# Editing a minibinder against a bacterial DUF1934 protein

A tyrosine on a loop marks this site on a bacterial DUF1934 domain-containing protein, with hydrophobic strand residues and acidic side chains nearby. The binder is a helical protein of 79 residues. All structures and binding effects here are computed estimates that would need experiments to confirm them.

Target: MTPRRAVVELELISRIDQDGDCTETRTFARGELTRLRDSVTLAYREPDGDSRTQIRLSENGQALIHRTGEFSGRIPVCPGEWAEFLYHTPYGDLELACEGLELLLEEENTAGQLVLRYRIGTPDGDIISENHITIIYKESAN

Starting binder: SGKFLKVLFKVLRKLKKKYPEVSEEDQFYLLHKFQEEYEPEIEKKAKENGLSPKEYANIVAEKFFEKEFKEIFEEIKSQ

In silico complex, binder last:
């Protein structure tokens, strides 16, 4: 089965809650949607110019957030489960963990909305943040 | 080495609001500098001061990060 790719315009709304201290950011980007039989991947370049992010949502209800660049990592988002990962920085690695809370994808024709809710913490069980990512995308007219 | 990360990130976020010009790259640099220079002695020094390790870490982190953020901010402003 051949992968289906499309260029998309996307709006990323990121809300991070840390002990009741909430920060929200909104970013617009142009990216690529790749659809396979068992997964959907959104890929885009961060506004800083050199970092790239891929978000793969699998039909089994798990996601992977893969950031590349000077700050990089592969963040497994597994609902109801804690999974450890390394966050790589130019100054060294951080040992972190992620617990998935909610993964939703709603699609209508050439547009869609992806919602990811997850917690970032330490392997020791401390919770650092609760993150809520909403990505609204629409296939570009070419 | 991740034992105090929650404390460190909380202090860093508070200071980022006060000094928004300090980059994320500088914040991670300072975080790793704190881990190298202060974390090995936190348990011992917390005991010497009658504090839990996390309470002591918070005090030292606030002092260290505020000083470093202020220095970076002043360097940025002078350019």
């Amino acid at each position: 089965m051949t992968p289906r790719r499309a260029v998309v315009e996307l709006e990323l709304i990121s809300r991070i809650d840390q002990d009741g201290d909430c920060t929200e950011t909104r970013t617009f980007a142009r990216g690529e949607l790749t659809r396979l039989r068992d997964s959907v991947t959104l890929a885009y370049r961060e506004p800083d110019g050199d970092s790239r992010t891929q978000i793969r949502l699998s039909e089994n209800g798990q996601a992977l957030i893969h950031r590349t660049g000077e700050f990089s990592g592969r963040i497994p988002v597994c609902p109801g489960e804690w999974a450890e990962f390394l966050y790589h920085t130019p100054y060294g690695d951080l040992e972190l963990a992620c617990e998935g809370l909610e993964l939703l994808l709603e699609e209508e024709n050439t547009a869609g909305q992806l919602v990811l809710r997850y917690r970032i913490g330490t392997p020791d069980g401390d919770i650092i943040s609760e993150n809520h990512i909403t990505i609204i995308y629409k296939e570009s007219a070419n | 080495s991740g034992k105090f990360l929650k404390v460190l990130f909380k202090v860093l976020r508070k200071l980022k609001k006060k000094y928004p010009e300090v980059s994320e790259e500088d914040q991670f640099y300072l975080l790793h500098k704190f881990q190298e220079e202060y974390e090995p002695e936190i348990e011992k020094k917390a005991k010497e001061n009658g504090l839990s390790p996390k309470e002591y870490a918070n005090i030292v982190a606030e002092k260290f990060f505020e000083k470093e953020f202020k220095e970076i901010f002043e360097e940025i402003k002078s350019q």

Each trial edits the current lead, initially the starting binder, and is compared with it. Edited residues belong to the binder, and the residues they touch belong to the target.

## Y29L

Problem: Y29, on the binder's helix 2, rests against the target's loop tyrosine, Y91. Would Y29L hurt the predicted grip?

Solution: No, binding should hold steady, and the lead stays. Leucine still touches Y91, suggesting that this contact needs no aromatic ring, although the binder's H32 loses its backbone hydrogen bond to the target's G92.

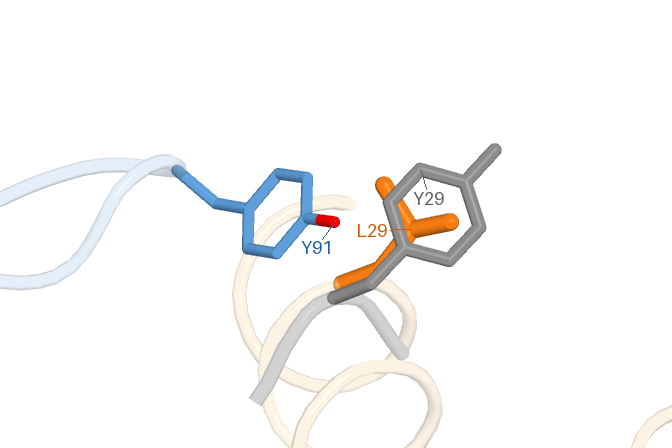
Y29L beside the target's Y91, with the old side chain gray, the new one orange and target residues blue. Only one of the repeated predictions is pictured each time, with dashes for its possible hydrogen bonds; the discussion ignores those that don't recur across predictions.

## F9Y

Problem: F9, on helix 1, lies against the strand residue I128. Does F9Y send predicted binding up, down or leave it flat?

Solution: Down, so the edit is dropped. No reliable bound arrangement emerges, leaving no contacts to inspect. The added hydroxyl may be poorly suited to a hydrophobic spot.

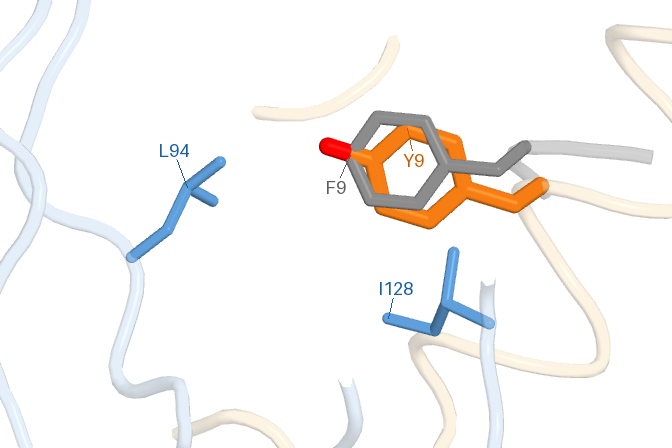
F9Y with the target's L94 and I128.

## E24K+Q35M

Problem: On helix 2, E24 has no consistent partner and Q35 only grazes L94. How does E24K+Q35M affect recognition of the target?

Solution: Predicted recognition improves greatly, and this becomes the current lead. K24 lies against F71, while M35 and the binder's L31 both meet L94. Methionine plausibly suits that leucine better than a polar amide does, and lysine may suit an acidic target, but neither edit can be credited separately.

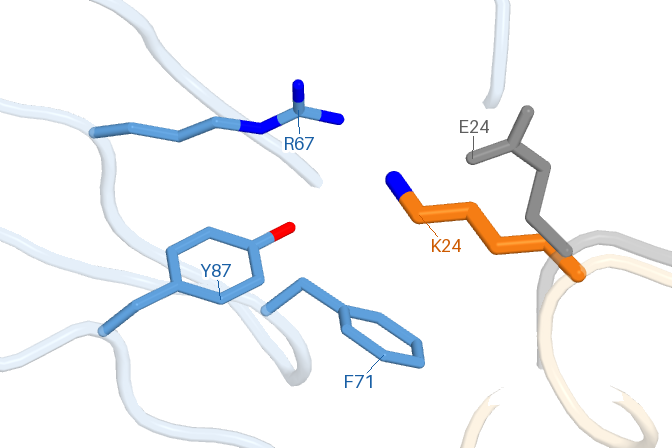
E24K with the target's R67, F71 and Y87.

## F28I

Problem: F28, on helix 2, nestles among F71, Y87, T89, Y91 and L94. Is F28I predicted to be beneficial, detrimental or neutral?

Solution: Strongly detrimental, and it is discarded. Isoleucine reaches only F71 and T89, and the binder's K24 loses F71. A short, branched side chain probably cannot span the patch that the flat ring covers.

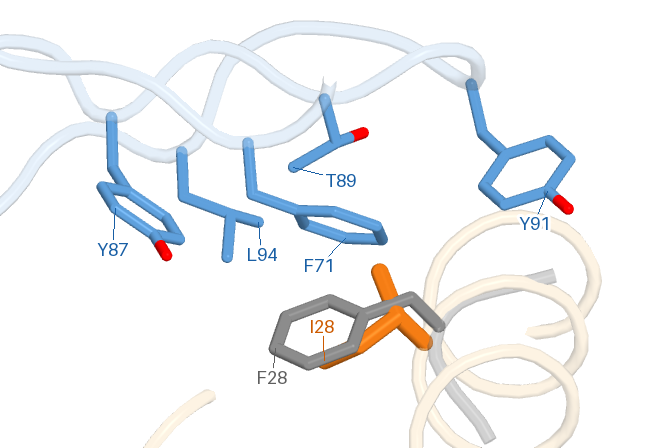
F28I among the target's F71, Y87, T89, Y91 and L94.

## L5I

Problem: L5, on helix 1, touches the loop residue T122. In which direction does L5I shift predicted affinity?

Solution: Sharply downward, so leucine stays. Isoleucine keeps T122 and adds L94, so the contacts do not explain the loss. Branching close to the backbone may suit the helix less well.

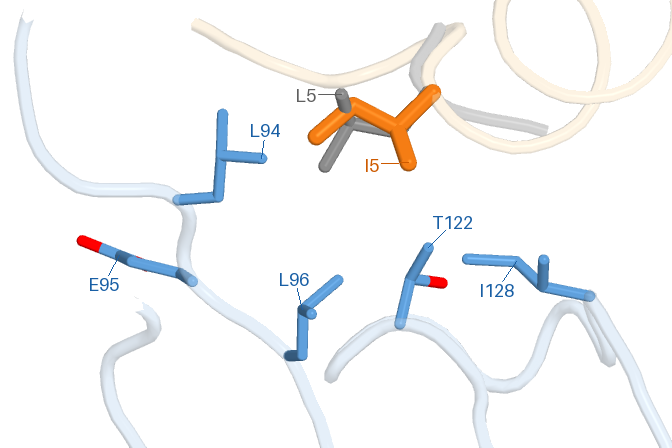
L5I with the target's L94, E95, L96, T122 and I128.

## R13N

Problem: R13, on helix 1, leans on Q18 and forms salt bridges with D19 and D21. Would R13N be worth keeping?

Solution: Not especially; predicted binding barely changes, and R13 stays. Asparagine keeps Q18 and hydrogen-bonds to D21, while the binder's F9 gains contact with Q18 and L94. These may offset the lost salt bridges.

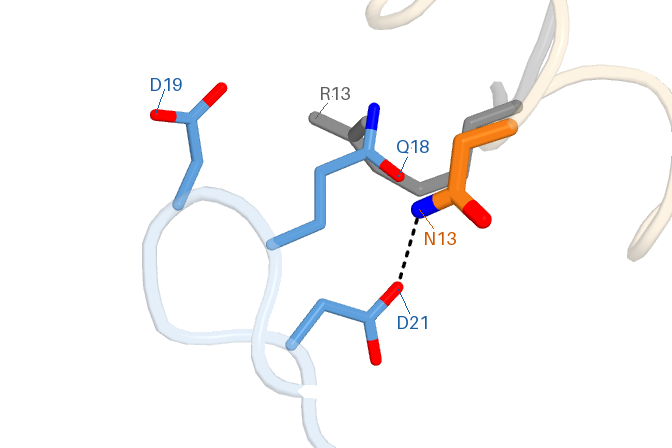
R13N near the target's Q18, D19 and D21.

## K6R+F28L

Problem: K6, on helix 1, touches D126 and I127 and hydrogen-bonds to the I127 backbone. F28 sits among F71, Y87, T89, Y91 and L94. Would K6R+F28L weaken the modelled grip?

Solution: Yes, severely, and the pair is rejected. The binder cannot be placed on the target with confidence. Losing the ring at 28 is a plausible cause, given F28I, but this trial cannot separate the edits.

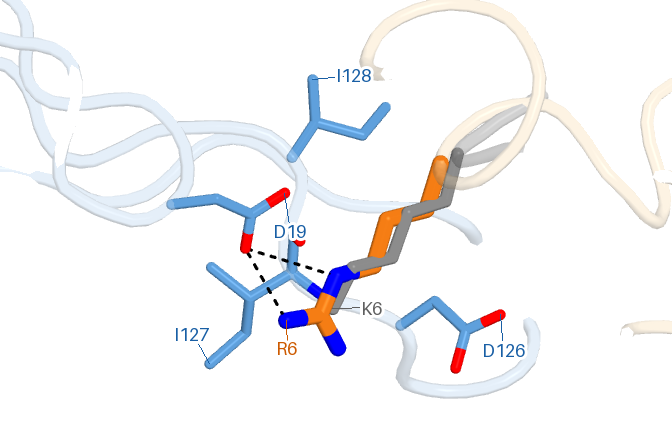
K6R with the target's D19, D126, I127 and I128.

## H32F

Problem: H32, on helix 2, contacts T89, Y91, G92 and L94 and hydrogen-bonds to the G92 backbone. Up, down or flat: where does H32F take predicted binding?

Solution: Up, giving a new lead. Phenylalanine lies along Y91, G92, D93 and L94, giving up T89 and the hydrogen bond, while the binder's F28 leaves L94. A nonpolar ring appears to serve this stretch better than a polar one.

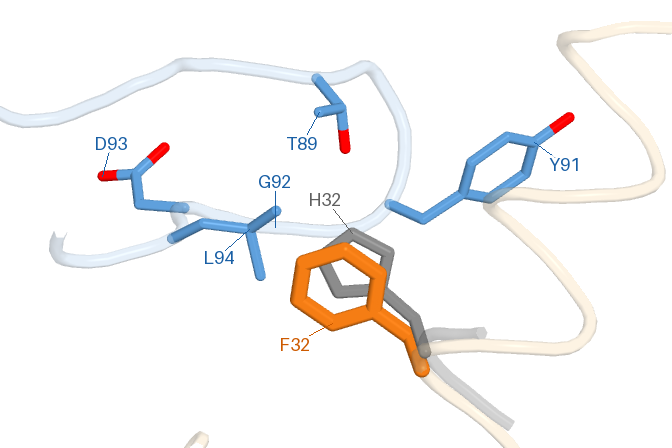
H32F with the target's T89, Y91, G92, D93 and L94.

## Y29F+F32Y

Problem: Y29 touches Y91, and F32 covers Y91 through L94. What does Y29F+F32Y do to recognition?

Solution: Predicted recognition suffers badly, and the lead is unchanged. F29 keeps Y91, and Y32 hydrogen-bonds to the G92 and D93 backbone. The new bonds may not repay the cost of taking a hydroxyl out of water, though either edit could contribute.

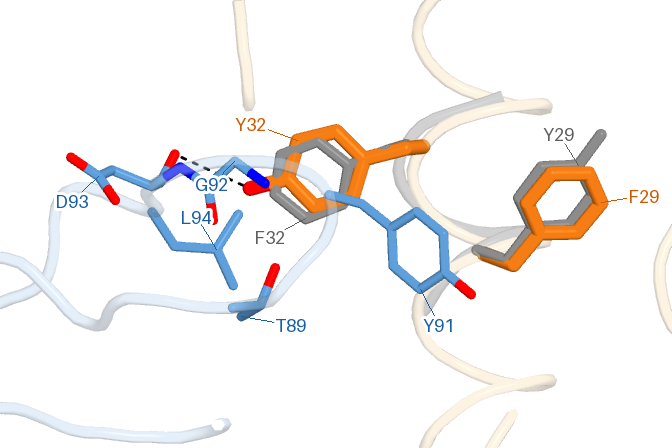
Y29F+F32Y with the target's T89, Y91, G92, D93 and L94.

## K10R

Problem: K10, on helix 1, only brushes D19. Which label fits the predicted effect of K10R: beneficial, detrimental or neutral?

Solution: Neutral, so lysine remains. Arginine forms a salt bridge with D19, and the binder's R13 gains a hydrogen bond to Q18. Competition from water may leave such pairings worth little.

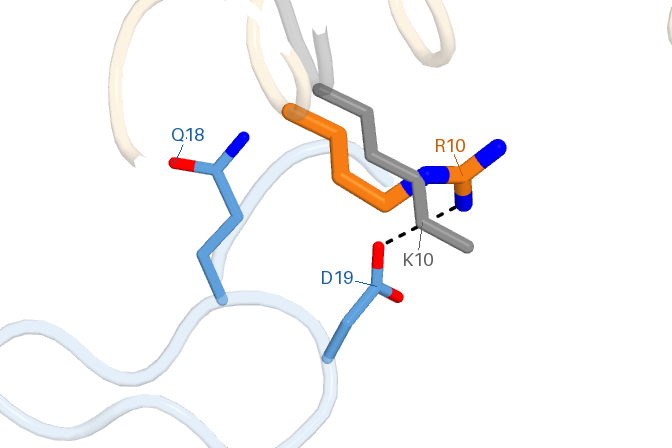
K10R near the target's Q18 and D19.

## E25H

Problem: E25, on helix 2, touches F71 and sits close to the similarly charged E70. Which way does E25H move affinity?

Solution: Upward; affinity likely rises, and this becomes the current lead. Histidine hydrogen-bonds to E70 and Y91 and rests against F71 and Y91. It probably helps by replacing charge repulsion with a favorable polar pairing.

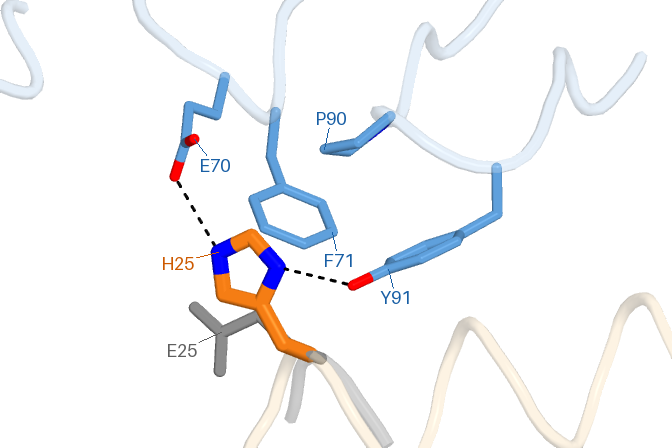
E25H with the target's E70, F71, P90 and Y91.

## Y29F

Problem: Y29 still rests against Y91. Would Y29F alone be worth adopting?

Solution: Not particularly; computed binding is much the same, and tyrosine stays. Phenylalanine keeps Y91, and the binder's M35 regains contact with L94. As with leucine, a hydrophobic surface seems sufficient here.

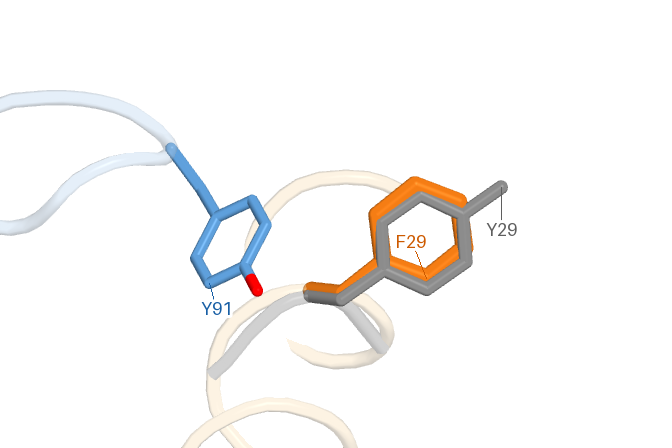
Y29F beside the target's Y91.

## H25R

Problem: H25 hydrogen-bonds to E70 and Y91 and touches F71 and Y91. Would H25R loosen the predicted grip?

Solution: No, binding should stay level, and histidine is retained. Arginine forms a salt bridge with E70 and touches Y91, but loses F71. Both residues avoid placing an acid beside E70, which may be what matters most.

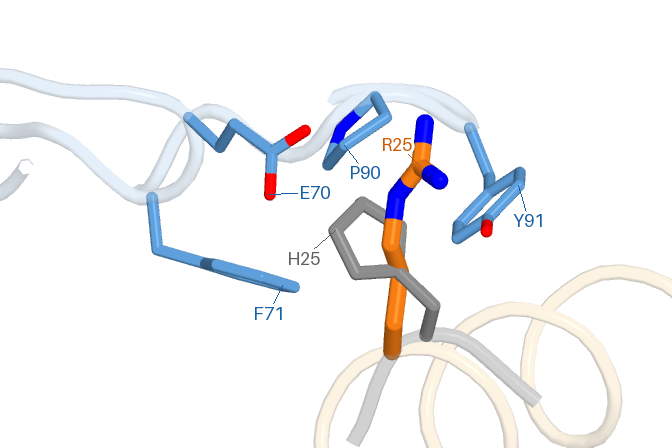
H25R with the target's E70, F71, P90 and Y91.

## F32Y

Problem: F32 lies along Y91, G92, D93 and L94. With F32Y alone, is predicted binding up, down or flat?

Solution: Down, so phenylalanine stays. Tyrosine again hydrogen-bonds to the G92 and D93 backbone, but no longer lies flush against D93. Histidine and tyrosine both bond to the backbone and both trail phenylalanine, suggesting that nonpolar fit counts for more.

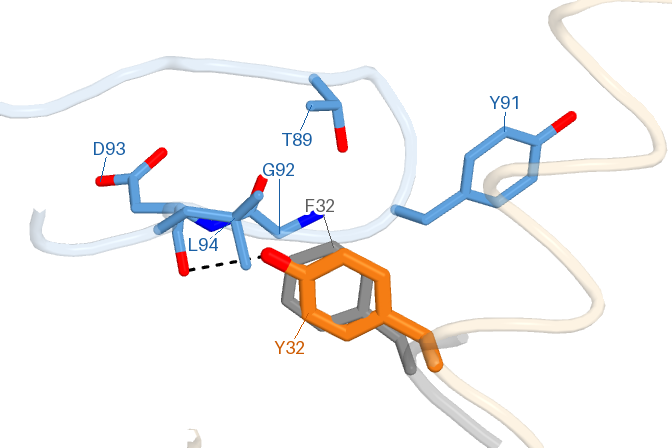
F32Y with the target's T89, Y91, G92, D93 and L94.

## F28Y+F32Y

Problem: F28 now contacts F71, Y87, T89 and Y91, while F32 covers Y91 through L94. How does recognition respond to F28Y+F32Y?

Solution: Predicted recognition suffers, and the pair is set aside. Y28 keeps the same partners, and Y32 hydrogen-bonds to the backbone of G92, D93 and L94. F32Y alone could account for the decline, so the effect of F28Y remains uncertain.

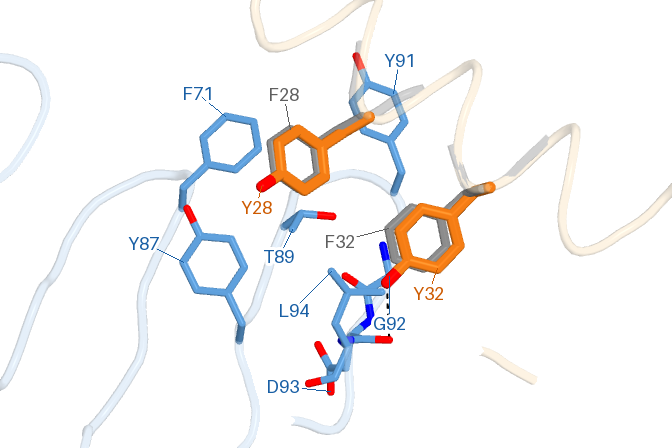
F28Y+F32Y with the target's F71, Y87, T89, Y91, G92, D93 and L94.

## K24R

Problem: K24 lies against F71. Is K24R expected to be beneficial, detrimental or neutral?

Solution: Neutral, and lysine is kept. Arginine holds F71 and adds a hydrogen bond to Y87, while the binder's R13 loses one to the target's D21 backbone. Either long, basic side chain seems able to cover F71.

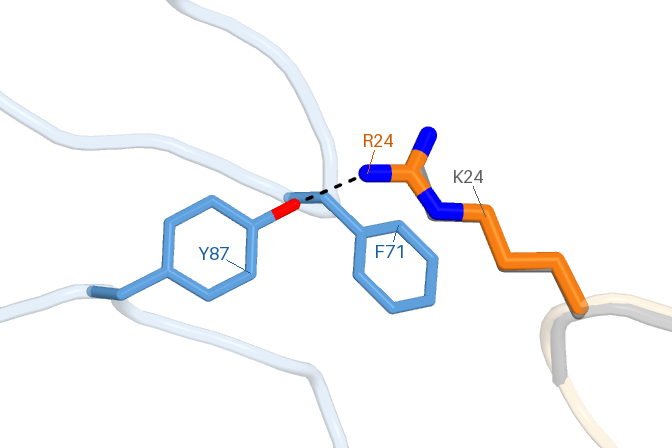
K24R with the target's F71 and Y87.

## K6M

Problem: K6 touches D126 and I127 and hydrogen-bonds to the I127 backbone. In which direction does K6M shift affinity?

Solution: Neither; affinity is likely unchanged, and the lead stands. Methionine keeps only D126, while the binder's K10 settles against the target's D19. The lysine's charge and hydrogen bond appear dispensable.

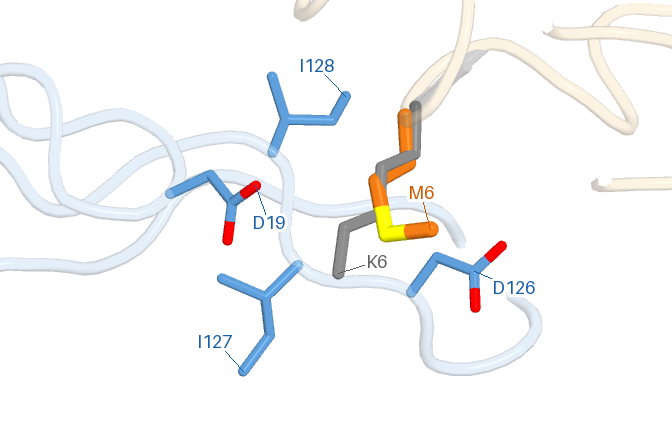
K6M with the target's D19, D126, I127 and I128.

## F28L

Problem: F28 sits among F71, Y87, T89 and Y91. Would F28L alone be worth keeping?

Solution: No, predicted binding declines, so F28 stays. Leucine keeps F71, T89 and Y91 but misses Y87, as isoleucine did. Helix 1 also gains salt bridges to the target's D19 while losing hydrogen bonds to Q18 and D21 and contact with L94. The ring's reach probably matters.

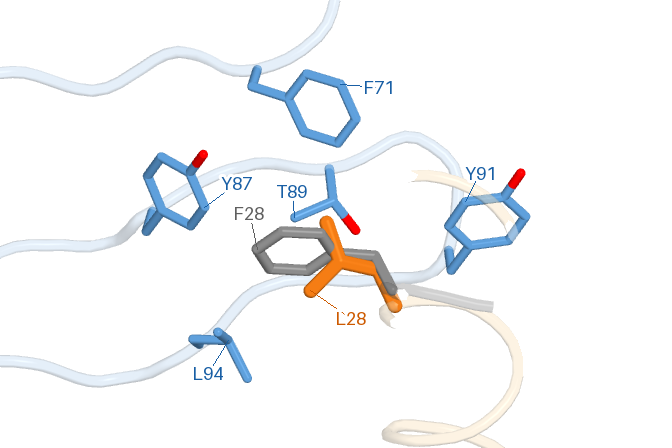
F28L among the target's F71, Y87, T89, Y91 and L94.

## What this target wants from a binder

The best design carries E24K+E25H+H32F+Q35M. It is predicted to bind far better than the start, with a confidently modelled interface.

Final binder: SGKFLKVLFKVLRKLKKKYPEVSKHDQFYLLFKFMEEYEPEIEKKAKENGLSPKEYANIVAEKFFEKEFKEIFEEIKSQ

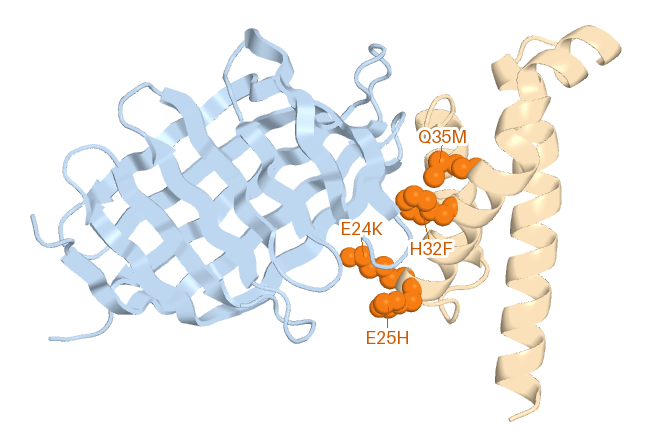
The final complex, with the target pale blue, the binder pale orange and side chains that differ from the start as orange spheres.

The predictions favor a hydrophobic center on the binder's helix 2: phenylalanine at 28 spanning the target's F71, Y87, T89 and Y91, and phenylalanine at 32 along Y91 through L94. Binder position 25 does well with histidine or arginine facing the target's E70. K24 and M35 are favored as a pair, although M35's contact with L94 comes and goes. On helix 1, L5 and F9 are preferred against the target's L94, T122 and I128.

Binder positions 6, 10, 13, 24 and 29 each tolerate substitution, and extra hydrogen bonds or salt bridges there bring no clear predicted gain. The binder's K17 and K54 pair with the target's D21 and D126, but their importance is untested.

The predictions argue against leucine or isoleucine at binder position 28, tyrosine at 9 or 32, isoleucine at 5, and an acid facing the target's E70.